Target, the flagellar brake protein YcgR from Thauera aminoaromatica: MAELSTPSPASPAPLDGGRGDELEKFTLRGARQILQLLQDLITHRGLITAHTGGGHSFMTAVLKVDEERGRVVLDPSPDPQANRRALAAPRLTCVTQLDGIRIQFPLVGLGEGQDKGRPALFAPLPAEMLRLQRREFYRLQVPLAHELSCLLKAEDLARKPVEVSARVIDIGAGGVAVVVPTGAAEFVIGGTLPACRLALPDGEPIELDLEVRNLNRQTQRNGTEQLRVGLRFAALPRAADTRIQRYIFKTERALNAKARGGL

Starting nanobody, numbered sequentially: QVQLVESGGGMVQPGGSLRLSCAASGFTFRTYAMSWVRRAPGKGPEWVSYISPLGGSTSYADSVKGRFTISRDNAKNTLYLQMNSLKPEDTALYYCARDLDYWDSGRFDIWGQGTQVTVSS

In silico complex, binder last:
């Protein structure tokens, strides 16, 4: 099963290249809102992937907010080279999740020092934080055994038609996420892929139009590059919608019946 | 449900070494700072060492600096204390403790049963 929103060093870039107007409604800029969200991360013990550039990242956590000095206190990496890269970076892009909500924020002006006599990293409070709720769409993680696939009718770099068979890693009422080898086709955020074919277990493939909503480059543990493509259903016939909802419902019930403790 | 189980104690001669382990279960180990605390015979608890949740920050009591090393393996949910150059004064029951140092509540909320370290000639 491909990872969703992976924290690995070769993980896709954060949502830095998204459309500003589309992301603005999820962006917090008020000082009180930022402080509350940071406090929520502390209270829920959120782990953070801090991207330092050049494909490098390290794990950290916000240990506390020093409101008097207007800064956050971060757990340094046990790897000294990761700390040196972080201190040299003009900006960290911090990514985490809180109860299924994607949180992303920049830190600039990172410094090192001591807190309570212990090594720590410090940065001024971020000027903004991105908070992406999933309330528009629920996404079922597709079990590998189901081998769901989607045939994408896309274009190569020369704008010539290509067909790419892509594994579906999650599916919801509004769309799917798939993985393809890097370079299999050119995908553009906002672009439309007409007449794609989604294969569900319960009948003939569904023909549907897809719109590219996000792209994340990933490196597998064996070094293979792949692309996670987030796709929205552009116009979904009622019969197709019914089949997708039925698949989600049945699969979710089956997974809950096997209950591994809801990890 | 939440559990910390220490091991690795024993009897050693002065100058010897021991490595203590603490297996954690029932909670997300890597999100908590951890400490070792010891209780010598007839004395109250004494903090020994601290390690931050991801392991990038450590600290030690003056009495053990240079001799003890705290570490953690978050993939194995295990905390360690390497104790070198042991002295009779290190004789104590050693506890693994979950450390809430940055929270508003009391510092150590969960303890293990302890493992005995005895240093004598």
């Amino acid at each position: 099963m491909a990872e969703l929103s992976t924290p690995s060093p070769a993980s896709p870039a954060p949502l830095d290249g998204g459309r500003g107007d589309e992301l603005e409604k999820f962006t917090l800029r008020g000082a009180r809102q930022i402080l509350q969200l940071l406090q929520d991360l502390i209270t829920h013990r959120g782990l953070i992937t801090a991207h330092t550039g050049g494909g490098h990242s390290f794990m950290t956590a916000v240990l506390k907010v020093d409101e008097e000095r207007g800064r956050v206190v971060l757990d340094p990496s046990p790897d000294p080279q990761a700390n040196r890269r972080a201190l040299a970076a003009p900006r960290l892009t911090c990514v985490t999740q809180l109860d299924g909500i994607r949180i992303q924020f920049p830190l600039v002006g990172l410094g090192e020092g001591q807190d309570k006599g212990r090594p720590a990293l410090f940065a001024p409070l971020p000027a903004e934080m991105l908070r992406l709720q999933r309330r528009e769409f629920y996404r079922l993680q597709v079990p590998l055994a189901h081998e769901l696939s989607c045939l994408l009718k896309a274009e190569d770099l020369a704008r010539k038609p290509v067909e790419v068979s892509a594994r579906v890693i999650d599916i919801g009422a509004g769309g799917v996420a798939v993985v393809v080898p890097t370079g299999a086709a050119e995908f553009v955020i906002g672009g439309t892929l007409p007449a794609c074919r989604l294969a569900l277990p319960d009948g003939e493939p569904i023909e549907l139009d897809l719109e590219v909503r996000n792209l994340n480059r990933q490196t597998q543990r064996n070094g293979t590059e792949q692309l996670r493509v987030g796709l929205r259903f552009a116009a979904l016939p009622r019969a197709a919608d019914t089949r997708i909802q039925r698949y989600i419902f049945k699969t979710e019930r089956a997974l809950n019946a096997k209950a591994r403790g809801g990890l | 449900q939440v559990q910390l189980v220490e091991s690795g104690g024993g009897m050693v001669q002065p100058g010897g070494s021991l490595r203590l382990s603490c297996a954690a279960s029932g909670f997300t180990f890597r999100t908590y700072a951890m400490s070792w605390v010891r209780r010598a015979p007839g004395k109250g608890p004494e903090w020994v060492s601290y390690i931050s949740p991801l392991g990038g920050s450590t600290s030690y009591a003056d009495s053990v600096k240079g001799r003890f090393t705290i570490s953690r393996d978050n993939a194995k949910n295990t905390l360690y204390l390497q104790m070198n150059s042991l002295k009779p004064e290190d004789t104590a029951l050693y506890y693994c403790a979950r450390d809430l140092d940055y929270w508003d509540s009391g510092r150590f909320d969960i303890w293990g049963q302890g493992t005995q370290v005895t240093v004598s000639s």

All structures and effects below came from comparing computed predictions, and none was measured.

## Mutant 1: S59D/L100I

Binder S59 (CDR2) grazed target R118, and binder L100 (CDR3) grazed target R45. Introduced into the binder, S59D/L100I left predicted affinity about the same, and the starting design stayed the reference.

D59 formed a salt bridge with target R118, while I100 remained marginal. Binder D101 lost its own bridge to that arginine, so one ion pair may simply have replaced another.

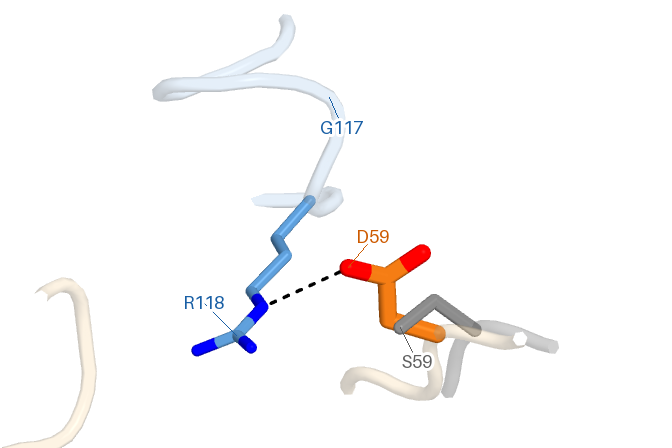
S59D beside target G117 and R118, with the old side chain gray, the new one orange and target residues blue. Each close-up shows one of several predicted models, with close polar atoms joined by dashes; the discussion ignores those that don't recur across predictions.

## Mutant 2: R30S/Y50F

Binder R30 (CDR1) rested on target L47, and binder Y50 (CDR2) on target R118. The R30S/Y50F change was neutral for predicted binding and was not kept.

S30 scarcely reached target L47, whereas F50 still lay against target R118, suggesting that this contact needed no hydroxyl. New CDR3 hydrogen bonds to target R45 and D115 may have offset the lost packing.

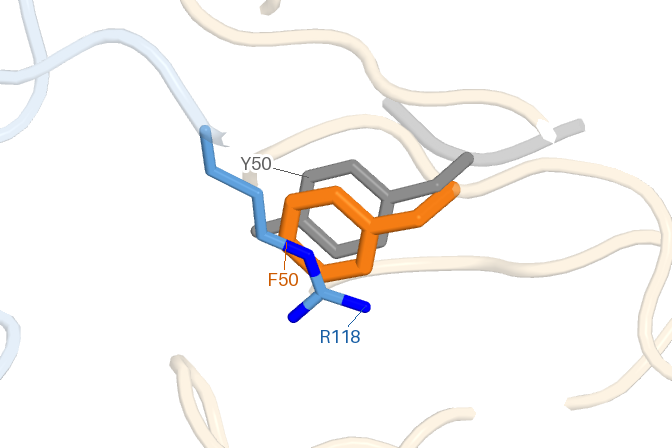
Y50F beside target R118.

## Mutant 3: S52F/T58F

In CDR2, S52 hydrogen-bonded to target D75, and T58 brushed target P119. Set against the reference, S52F/T58F was predicted to bind far worse and was dropped.

No reliable pose emerged. Phenylalanine cannot supply serine's hydrogen bond and may have crowded the site, although neither mutation was tested alone.

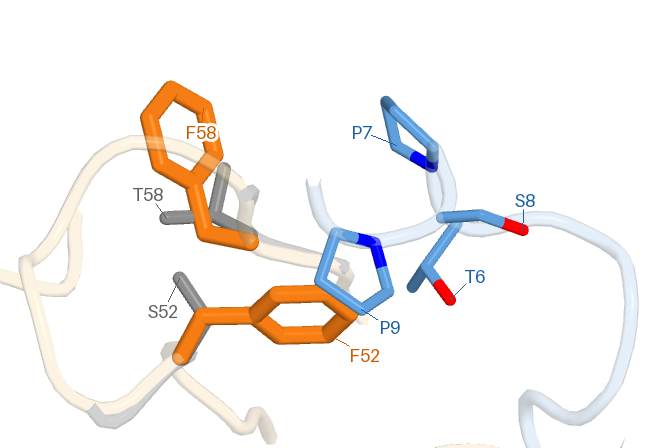
S52F/T58F near target T6, P7, S8 and P9, with the old binder overlaid on the new pose.

## Mutant 4: T58K/S59D/S105T

Binder T58 and S59 lightly touched target P119 and R118, respectively, while S105 (CDR3) had no stable partner. With T58K/S59D/S105T, predicted binding suffered badly, and the reference stood.

The binder could not be placed with confidence, so no contacts explained the loss. S59D had been tolerated in mutant 1, which pointed to the other mutations or to the combination.

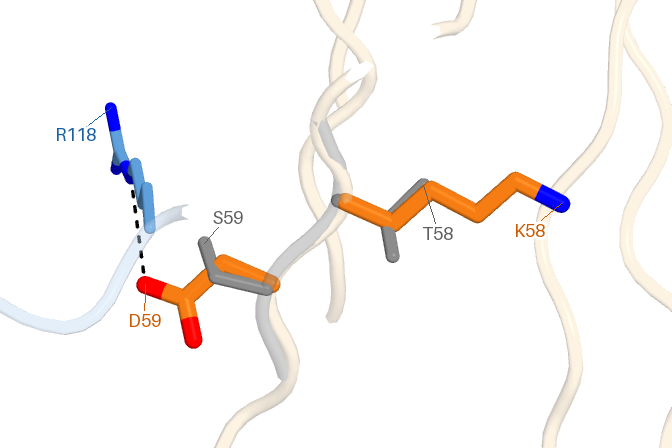
S59D and T58K near target R118, with the old binder overlaid on the new pose.

## Mutant 5: S59D/S105T/R107K

Binder R107 (CDR3) sat near the like-charged target R118, which binder S59 grazed; S105 lacked a steady contact. Incorporating S59D/S105T/R107K boosted predicted affinity, and this mutant became the reference.

D59 took over the salt bridge to target R118 from binder D101, T105 brushed that arginine, and K107 had no steady contact. Binder L100 and Y102 gained backbone hydrogen bonds to target R45 and R118, respectively. Better charge pairing may have helped, but mutant 1 showed similar electrostatic changes without benefit, so the bridge alone seemed insufficient.

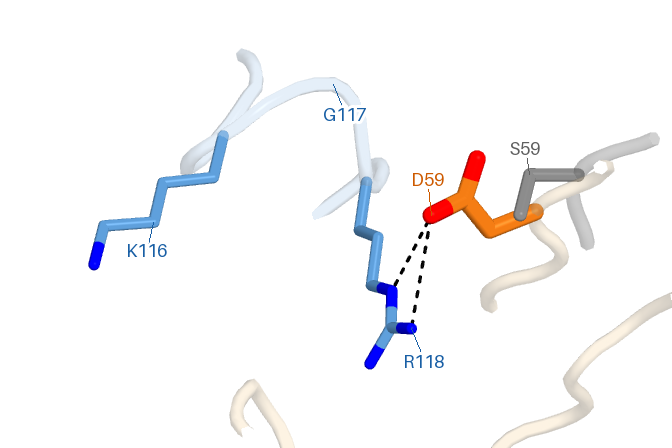
S59D beside target K116, G117 and R118.

## Mutant 6: Y50E/S57K/D101Q/Y102Q

Binder Y50 leaned on target R118, S57 hydrogen-bonded to the target P119 backbone, and D101 had no lasting partner. Binder Y102 spanned target L63, K64, V73, D115 and R118. Once Y50E/S57K/D101Q/Y102Q was introduced, the nanobody became a much weaker predicted binder, and the set was discarded.

No dependable pose was found. Removing two aromatic rings while lengthening a small hydrogen-bonding residue probably disrupted several contacts at once.

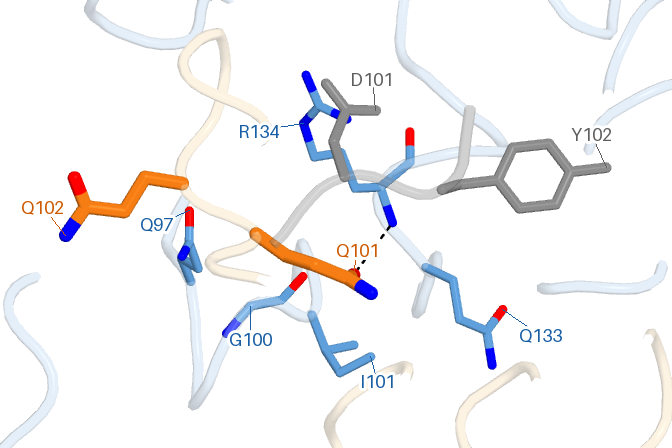
Y102Q and D101Q near target Q97, G100, I101, Q133 and R134, with the old binder overlaid on the new pose.

## Mutant 7: T28D/R30S/Y102L/T105S/K107R

Binder T28 and K107 had no stable contacts, R30 lay on target L47, Y102 covered the patch around target L63, and T105 skimmed target R118. Introduced together, T28D/R30S/Y102L/T105S/K107R gave improved predicted affinity and became the reference.

L102 packed against target I42 and L63, and neighbouring binder W103 gained target L63 and V73. S105 hydrogen-bonded to target R118, and binder G56 gained a backbone hydrogen bond to target D75. D28, S30 and R107 made little or no contact. The smaller leucine may have let the tryptophan settle onto the hydrophobic patch, though its effect was not isolated.

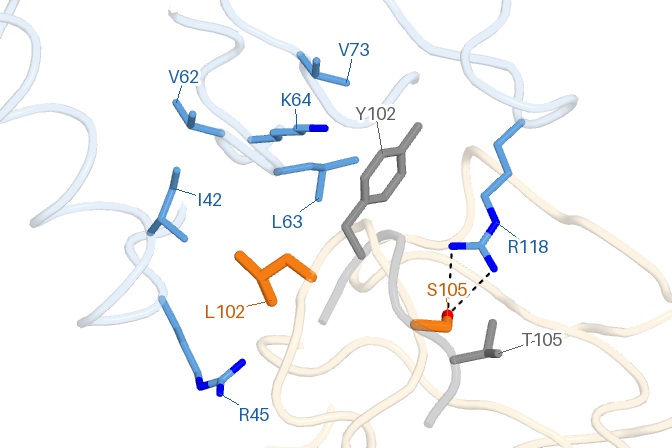
Y102L and T105S among target I42, R45, L63, K64, V73 and R118.

## Mutant 8: S57W/W103K

Binder S57 hydrogen-bonded to the target P119 backbone. Binder W103 nestled among target L63, K64, V73, D115, R118 and A120. The S57W/W103K change severely hurt predicted binding and was rejected.

The pose was uncertain. Lysine was probably a poor substitute for a broad ring on a hydrophobic patch edged with positive charges, and tryptophan may have been too bulky at position 57.

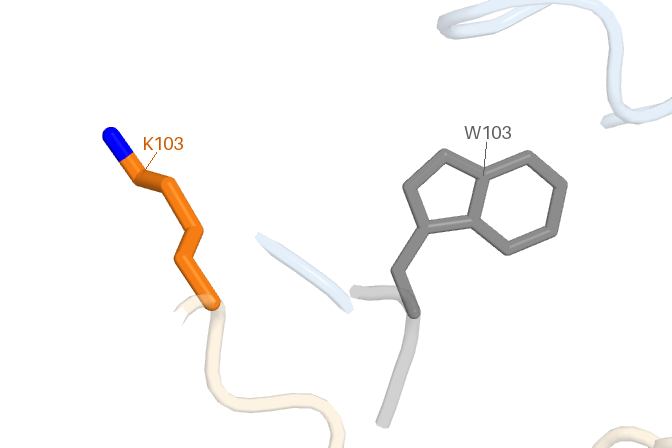
W103K with the old binder overlaid on the new pose and no target residue close enough to draw.

## Mutant 9: D28T/A33D

Neither D28 nor A33, both in CDR1, steadily touched the target. Compared with the reference, D28T/A33D showed far inferior predicted binding and was not retained.

There was no trustworthy pose to interpret. A charge at position 33 might have disturbed the packing of the binder's own loops.

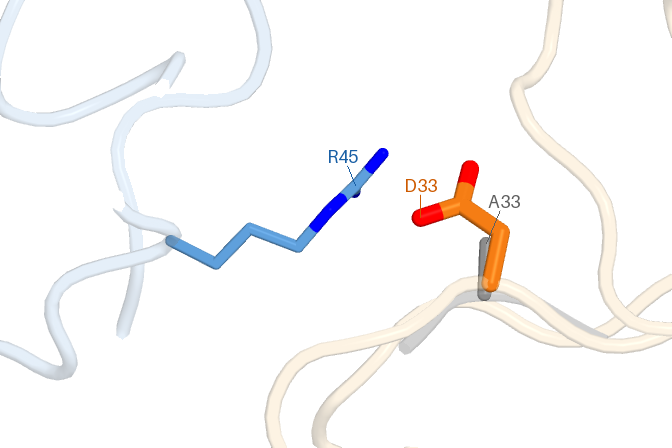
A33D near target R45.

## Mutant 10: D28T/A33Q

The same two binder residues, both without stable target contacts, were mutated again. With D28T/A33Q, predicted binding suffered, and the reference was unchanged.

Neither new residue engaged the target. Binder G56 lost its backbone hydrogen bond to target D75, while binder T31 gained one to target R45, hinting at an indirect shift of the loops.

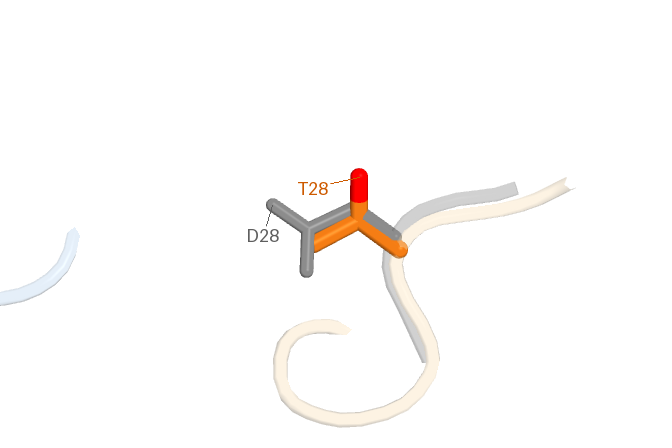
D28T, with no target residue close enough to draw.

## Mutant 11: D28T/A33S

Binder D28 and A33 again started without steady partners. Incorporating D28T/A33S sharply reduced predicted affinity, and the pair was dropped.

No confident placement resulted. Serine fared worse than the larger glutamine, so bulk alone could not explain the series. Polarity at position 33 or the shared D28T remained possible causes.

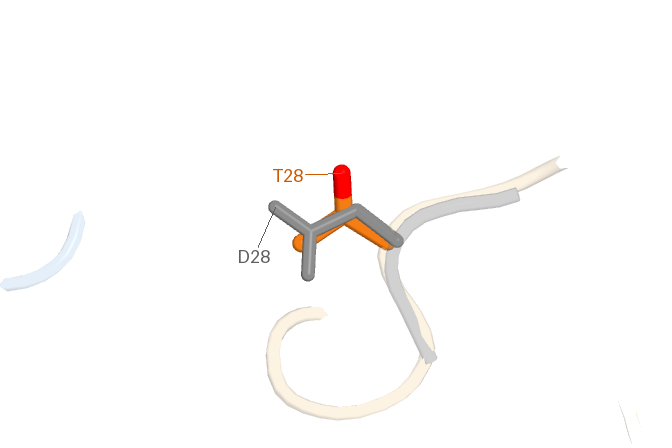
D28T, with no target residue in drawing range.

## Mutant 12: S30R/T58K/L100I/R107K

Binder S30 and T58 grazed target L47 and P119, respectively. Binder L100 made a backbone hydrogen bond to target R45, and binder R107 had no steady contact. Once S30R/T58K/L100I/R107K was introduced, the nanobody became a tighter predicted binder and the new reference.

R30 regained packing on target L47, while the other three positions behaved as before. Binder D104 no longer sat near the like-charged target D115. Restored packing and reduced repulsion may both have helped. T58K, also present in mutant 4, was evidently tolerable in this setting.

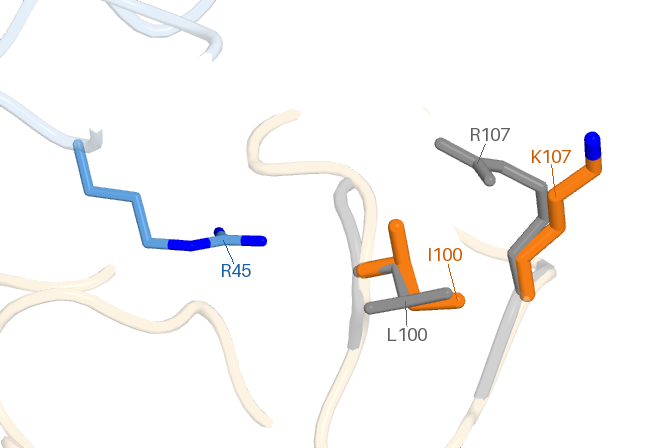
L100I and R107K, shown with target R45.

## Mutant 13: D28T/S105T

Binder D28 had no stable partner, and S105 hydrogen-bonded to target R118. Introducing D28T/S105T roughly conserved predicted affinity, so the reference stayed.

T105 kept the hydrogen bond, T28 stayed unengaged, and binder L102 lost its packing on target I42. The tolerance of D28T here suggested that replacing A33 had driven the losses in mutants 9 to 11.

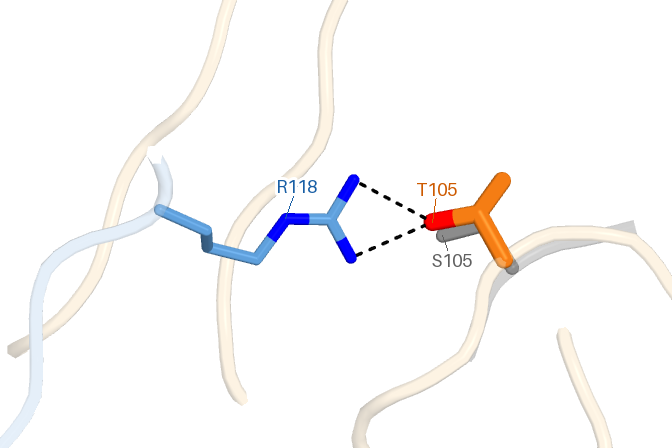
S105T beside target R118.

## Mutant 14: R30W

Binder R30 rested against target L47. The R30W change hurt predicted binding and was not kept.

W30 reached target T6, P7, L47 and M59, but binder L54 lost target L47 and binder L102 lost target I42. The large ring apparently gained peripheral contacts at the expense of existing hydrophobic packing.

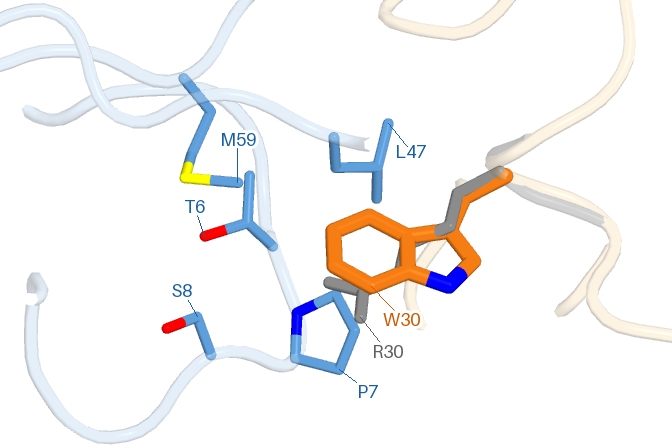
R30W among target T6, P7, S8, L47 and M59.

## Final design

Mutant 12 was the best overall: QVQLVESGGGMVQPGGSLRLSCAASGFDFRTYAMSWVRRAPGKGPEWVSYISPLGGSKDYADSVKGRFTISRDNAKNTLYLQMNSLKPEDTALYYCARDIDLWDSGKFDIWGQGTQVTVSS

It differed from the start by T28D/T58K/S59D/L100I/Y102L/R107K and was predicted to bind far better, with a confidently modelled interface.

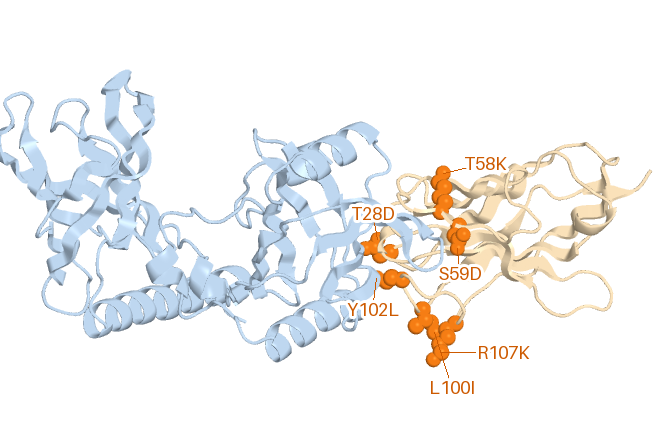
The final complex, with the target pale blue, the binder pale orange and side chains that differ from the start as orange spheres.

## What the target wants

The predictions favored hydrophobic CDR3 packing, with binder L102 on target I42 and L63, and binder W103 across target L63, V73 and A120. At the edge of this patch, W103 hydrogen-bonded to target D115 and binder D104 paired with target K64. Around target R118, the favored binder offered an aromatic ring at 50, an acid at 59 and a small hydroxyl side chain at 105.

In CDR2, small residues at 52, 56 and 57 hydrogen-bonded to target D75 or the P119 backbone, while binder P53 and L54 supplied nonpolar packing. Binder R30, T31 and Y32 covered target L47 and R45.

The predictions disfavored tryptophan at binder position 30. They also disfavored combinations with bulky residues at 52 or 57, polar replacements for the interface aromatics, or polar residues in place of A33, although those individual effects were inferred from grouped mutations.